Minibinder recognition of 6-carboxy-5,6,7,8-tetrahydropterin synthase

The target was 6-carboxy-5,6,7,8-tetrahydropterin synthase from Halobacteriovoraceae.

Target sequence: MQKFTSTKLLRGYPCTHRQWKAESHCRFVHGYSRDFYFEFACKELTKEGWVVDFGSFKEIKAWLSHMFDHTFLASHDDPALNHFKQLDKEGIIQLRQLPNAGMEGTAQFVFDQVSKMIDEMTNGRAWVTKVEVRENEKNSAYLENDNPSSERV

Starting minibinder: NQDEEEERLIEYLVSELSSLFRRMFRLYEEGNYDDEEEVRKIRREAREAAKEVLKKIKSPKHKRDAKRLTKLFEKAFDELEEDMKEARRKANQ

All structures and outcomes described here were computed, and none was measured experimentally.

(1) Swapping in p.Glu29Asp gave a weaker predicted binder. Glu29, in the binder's first helix, had only grazed target Lys47 and Glu48. The shorter aspartate lay near target Asp53, where repulsion between the carboxylates may have been the cost. The starting design remained the template, the best design so far and the basis for the next variant.

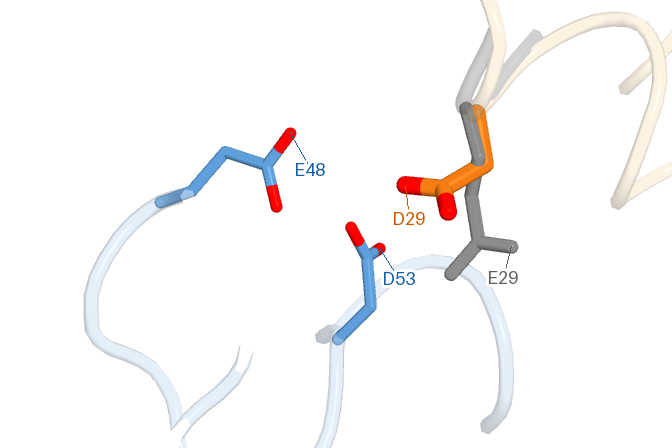
The p.Glu29Asp swap near target Glu48 and Asp53, with the old side chain in gray, the new one in orange and target residues in blue. Only one of the repeated predictions is pictured each time, with dashes for its possible hydrogen bonds; the text goes by what most predictions agree on, which may be fewer bonds.

(2) In the model, p.Arg22Ser appeared to improve binding. Arg22, in the first helix, had formed salt bridges with target Glu59 and Glu120. Serine gave up both but still rested against Glu120 and Met121. Binder Phe21 and Phe25 now also reached target Met121, and binder Glu7 gained a hydrogen bond to target Gln97, although binder Arg64 lost its salt bridge to target Asp88. Removing a long side chain may have let the helix settle closer. This variant became the template.

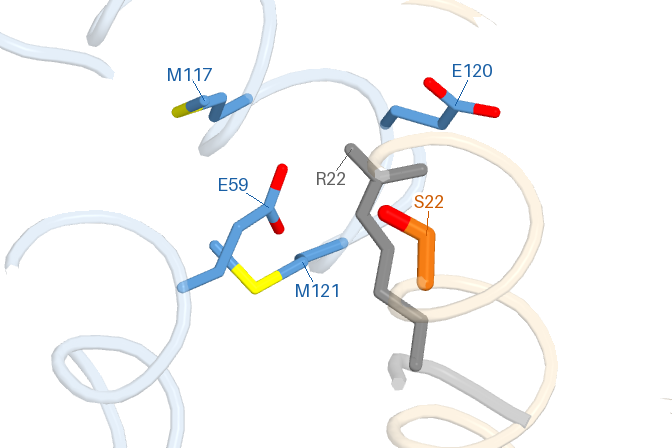
The p.Arg22Ser swap with target Glu59, Met117, Glu120 and Met121.

(3) With p.Glu29Ile/p.Leu72Ile/p.Leu80Arg, predicted binding was far poorer, and no reliable bound arrangement emerged. In the template, Glu29 had paired with target Arg125. In the third helix, Leu72 had lain against target Ala62, Ser65 and His66, while Leu80 had brushed target Lys58. A lost ion pair, altered branching and a new positive charge near lysine were all possible causes, which this variant could not separate. It was discarded.

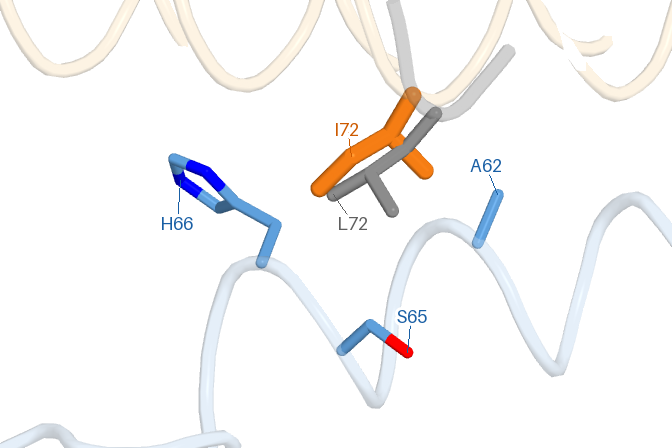
The p.Leu72Ile swap with target Ala62, Ser65 and His66.

(4) There was reason to expect that p.Phe25Leu left binding about as strong as before. In the first helix, leucine retained the ring's contacts with target Gly55, Ser56 and Met121, losing only Asp53. Binder Arg64 regained its salt bridge, whereas Glu7 lost its hydrogen bond and Glu29 traded target Arg125 for proximity to the like-charged Asp53. A smaller hydrophobic group apparently sufficed here, but the template kept phenylalanine.

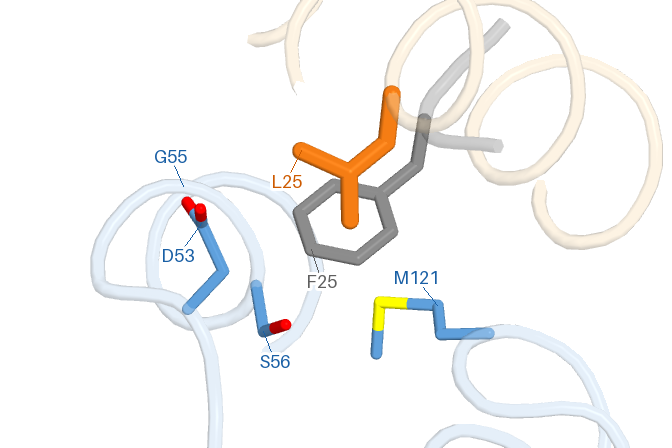
The p.Phe25Leu swap with target Asp53, Gly55, Ser56 and Met121.

(5) The next swap was p.Phe73Tyr. It was predicted to help binding. This third-helix ring stayed against target Glu59 and Ala62, and the added hydroxyl allowed a hydrogen bond to Glu59. Supplying the carboxylate with a donor while preserving the packing probably explained the gain. Tyr73 entered the template.

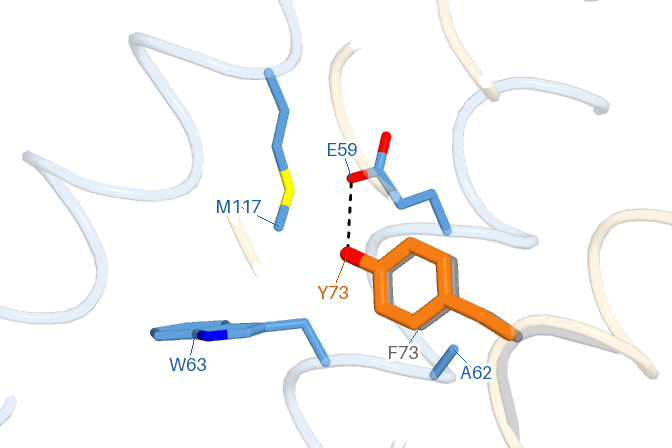
The p.Phe73Tyr swap with target Glu59, Ala62, Trp63 and Met117.

(6) The swap p.Glu79Tyr was expected to weaken binding greatly, and the complex could no longer be modelled with confidence. Glu79, in the third helix, had lain against target Lys58. A bulky neutral ring may have suited that lysine less well than a flexible acid, though one contact hardly explained so large an effect. Glu79 stayed.

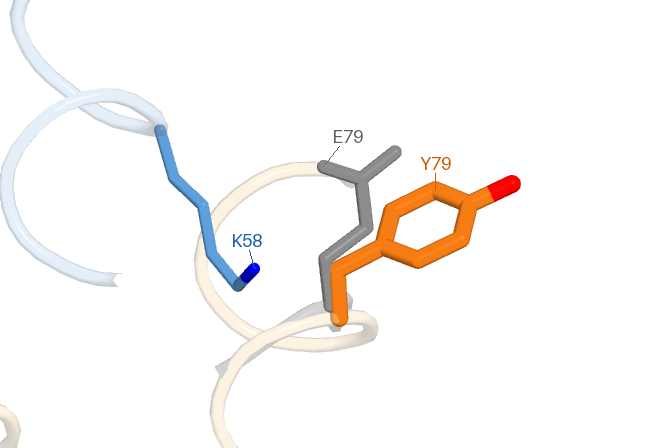
The p.Glu79Tyr variant laid onto the earlier design's pose, beside target Lys58.

(7) Swapping in p.Ser22Thr/p.Lys61Ser/p.Glu81Ser yielded a stronger predicted binder. Thr22 kept serine's contacts with target Glu120 and Met121. In the third helix, Lys61 had paired with target Asp88 but also lay near the positive Arg96; serine hydrogen-bonded to Asp88 without that repulsion. Position 81 had no persistent target contact in either form. Charge relief was a plausible contributor, but no swap could be credited alone. All three entered the template.

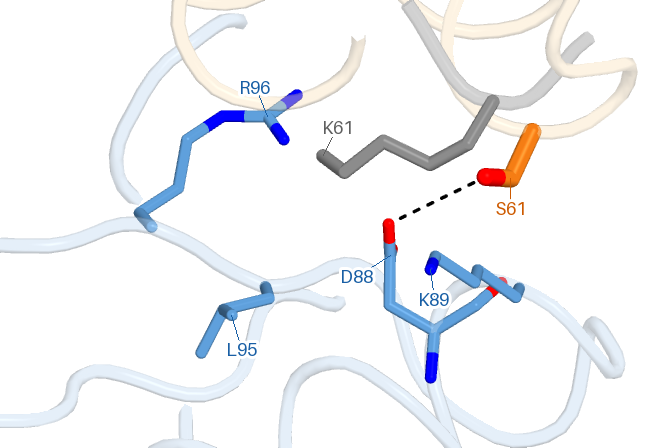
The p.Lys61Ser swap with target Asp88, Lys89, Leu95 and Arg96.

(8) In the model, p.Glu29Gln appeared to have no appreciable effect on binding. Glu29 by now only skimmed target Thr46 and Met121, and glutamine made a hydrogen bond to the Met121 backbone. Neither that bond nor the removal of charge seemed to matter much at this peripheral site. The template was unchanged.

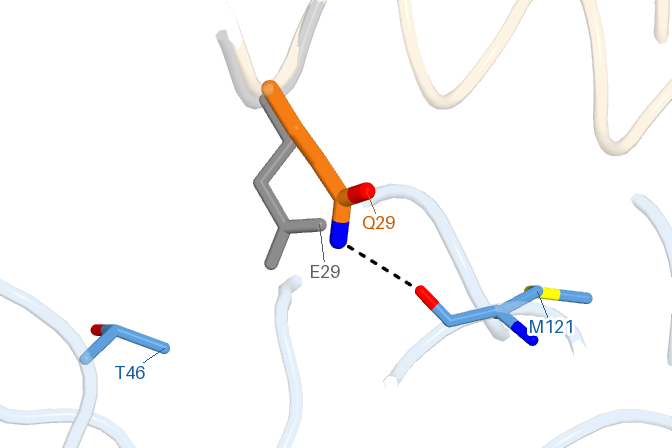
The p.Glu29Gln swap with target Thr46 and Met121.

(9) With p.Ser18Asp, binding was likely to be poorer. Ser18, in the first helix, had hydrogen-bonded to target Glu59. Aspartate found a hydrogen bond to target Gln113 but placed a negative charge against Glu59. Binder Tyr73 also lost its bond to Glu59, and binder Thr22 its contact with target Glu120. The second carboxylate probably disrupted the network around Glu59, and Ser18 was retained.

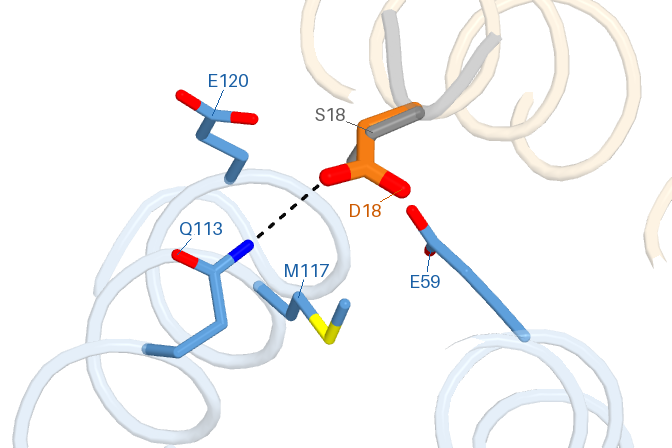
The p.Ser18Asp swap with target Glu59, Gln113, Met117 and Glu120.

(10) There was reason to expect that p.Val14Met/p.Ser61Arg/p.Asp83Asn made binding much weaker. Met14, in the first helix, leaned on target Trp63, which valine had scarcely reached, and Arg61 formed a salt bridge with target Asp88. Asn83, in the third helix, lost aspartate's bridge to target Lys58. Binder Glu79 took up that pairing and binder Tyr28 met target Asp53, but binder Asp3 and Glu7 lost their links to target Lys89, Lys85 and Gln97. The losses evidently outweighed the gains, with no single swap identifiable as the cause. None was kept.

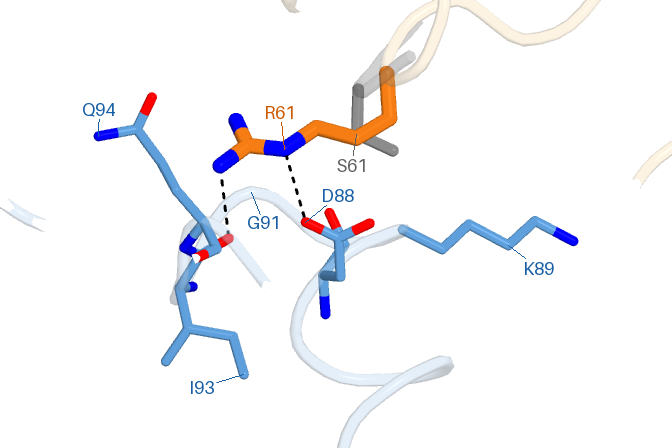
The p.Ser61Arg swap with target Asp88, Lys89, Gly91, Ile93 and Gln94.

(11) Next came p.Ser18Gln. It hurt predicted binding. Glutamine lay against target Glu59 and Met117 but did not reproduce serine's hydrogen bond. Since it carried no charge, the result suggested that this position needed more than freedom from repulsion: a donor of the right length also mattered. The template kept serine.

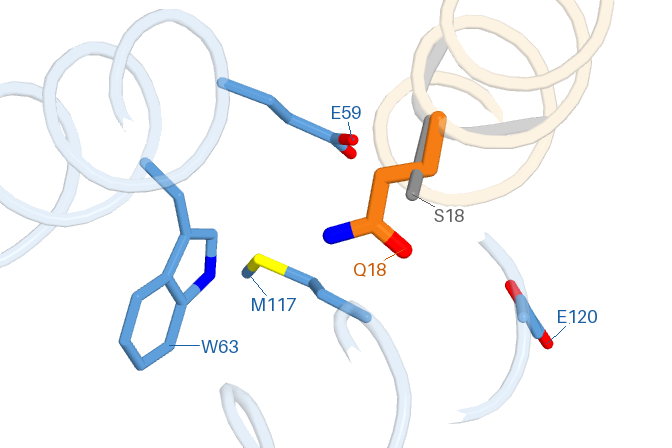
The p.Ser18Gln swap with target Glu59, Trp63, Met117 and Glu120.

(12) The swap p.Phe21Trp was expected to weaken binding. Both rings, borne on the first helix, contacted target Lys58, Glu59 and Met121, so the larger indole gained no partner. Neighbouring binder Thr22 lost contact with target Glu120, suggesting that the extra bulk displaced the helix. Phe21 was retained.

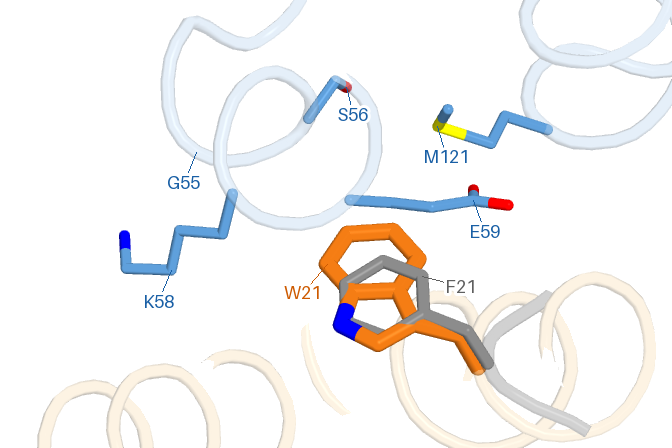
The p.Phe21Trp swap with target Gly55, Ser56, Lys58, Glu59 and Met121.

(13) Swapping in p.Arg68Tyr produced a weaker predicted binder. From the third helix, Arg68 had hydrogen-bonded to the backbone of target Ser65, His66 and Asp69 and formed a salt bridge with Asp69, despite lying near target Arg96. Tyrosine only grazed those three partners, and binder Thr22 again lost target Glu120. A single hydroxyl probably could not replace the charge and multiple donors of a guanidinium group. Arg68 stayed.

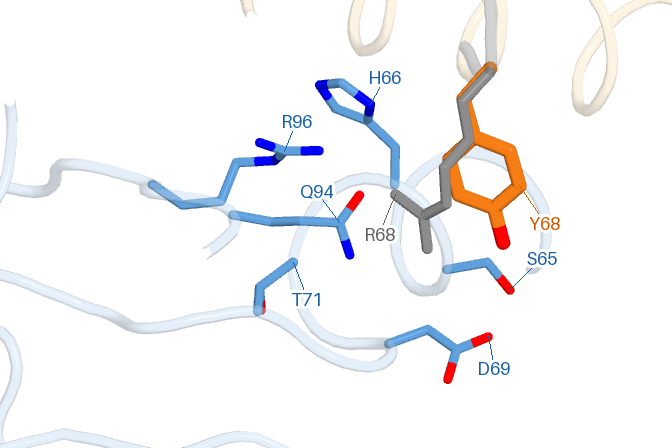
The p.Arg68Tyr swap with target Ser65, His66, Asp69 and Arg96.

(14) In the model, p.Ser18Ile appeared to impair binding severely, leaving no dependable placement for the binder. Isoleucine could not donate serine's hydrogen bond to target Glu59, and its branched hydrocarbon may have crowded the carboxylate. Together with aspartate and glutamine, it pointed to a preference for a small, neutral donor. The swap was rejected.

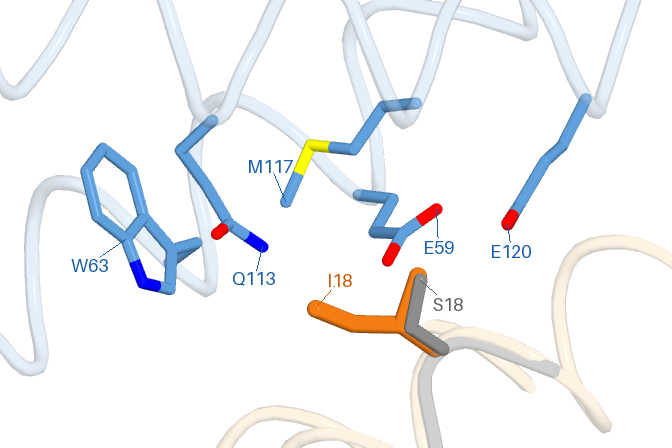
The p.Ser18Ile variant laid onto the earlier design's pose, with target Glu59, Trp63, Gln113, Met117 and Glu120.

(15) With p.Glu7Trp/p.Ala76Val/p.Leu80Pro, binding was likely to be far poorer. Trp7, early in the first helix, exchanged glutamate's salt bridge to target Lys85 and hydrogen bond to Gln97 for contact with Leu95. Val76 and Pro80 met target Lys58 much as their predecessors had, although proline could have distorted the third helix. Binder Asp3, Phe21 and Arg68 lost contacts with target Lys89, Lys58 and His66, respectively. The individual contributions remained unresolved, and the template stood.

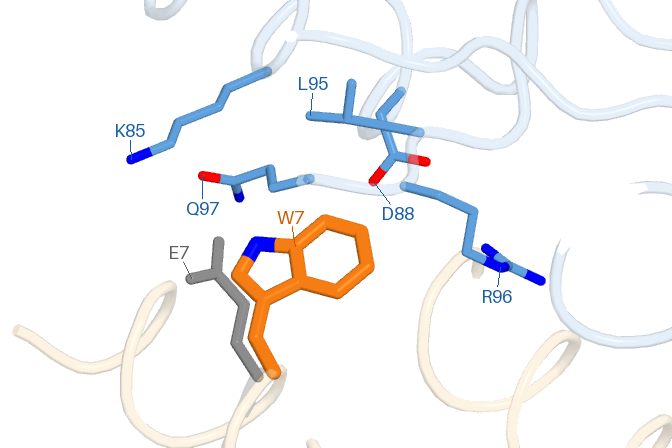
The p.Glu7Trp swap with target Lys85, Asp88, Leu95, Arg96 and Gln97.

(16) There was reason to expect that p.Ile10Leu made binding neither stronger nor weaker. Ile10, in the first helix, had been in marginal contact with target His66, and leucine had no lasting contact at all. Little was apparently at stake in exchanging these isomers. The template kept isoleucine.

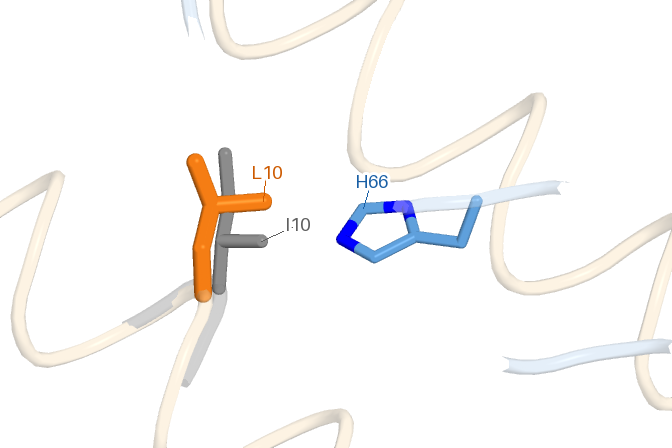
The p.Ile10Leu swap beside target His66.

(17) The next variant was p.Glu7Gln/p.Ile10Phe/p.Leu69Ile. It greatly reduced predicted binding. Gln7 lost glutamate's links to target Lys85 and Gln97. Phe10 reached target His66, which Ile69, in the third helix, contacted as leucine had. Binder Arg26 and Arg64 gained hydrogen bonds to the target backbone, but Arg64 approached target Arg96, and binder Asp3 and Thr22 lost target Lys89 and Glu120. Weakened anchoring of the first helix was a possible explanation, though no swap was isolated. The variant was discarded.

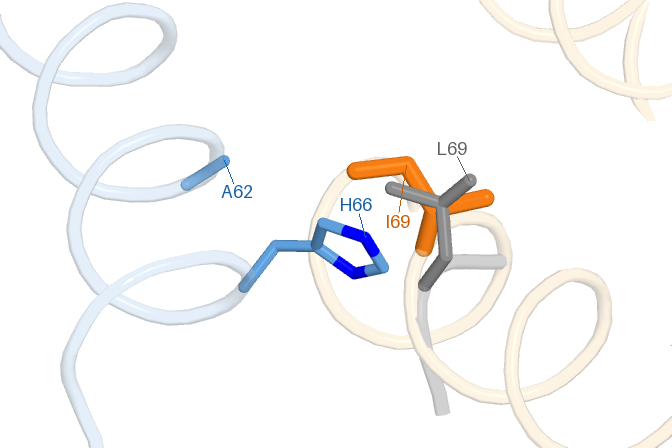
The p.Leu69Ile swap with target Ala62 and His66.

The best design was variant 7, which carried p.Arg22Thr/p.Lys61Ser/p.Phe73Tyr/p.Glu81Ser relative to the start. It was predicted to bind far better than the starting minibinder, through a confidently modelled interface.

Final sequence: NQDEEEERLIEYLVSELSSLFTRMFRLYEEGNYDDEEEVRKIRREAREAAKEVLKKIKSPSHKRDAKRLTKLYEKAFDELSEDMKEARRKANQ

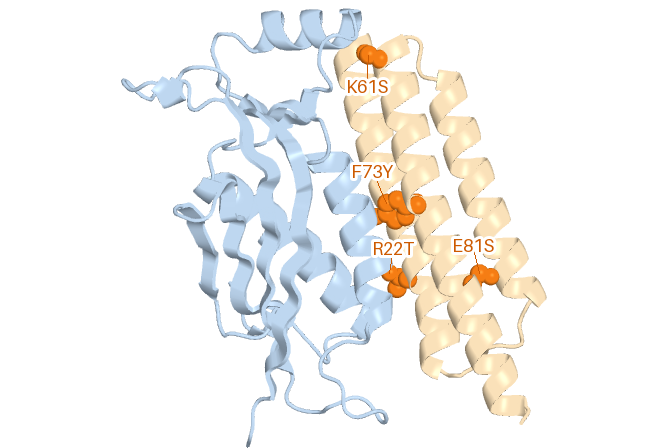
The whole final complex, with the target in pale blue, the binder in pale orange and side chains that differ from the start as orange spheres.

The predictions favored neutral hydroxyl donors around target Glu59, namely serine at binder position 18 and tyrosine at 73. Beside target Met121, they favored a small residue at 22, phenylalanine over tryptophan at 21, and either phenylalanine or leucine at 25. Arginine at 68 suited the target backbone around Asp69, and an acid at 79 suited target Lys58. The best design also placed Leu69 and Leu72 against target His66, Ser61 and Arg64 at target Asp88, and Asp3, Glu7 and Asp83 opposite target lysines, although these were never varied singly. The predictions disfavored a charged or larger residue at 18, arginine at 22, aspartate at 29, and tyrosine at 68 or 79.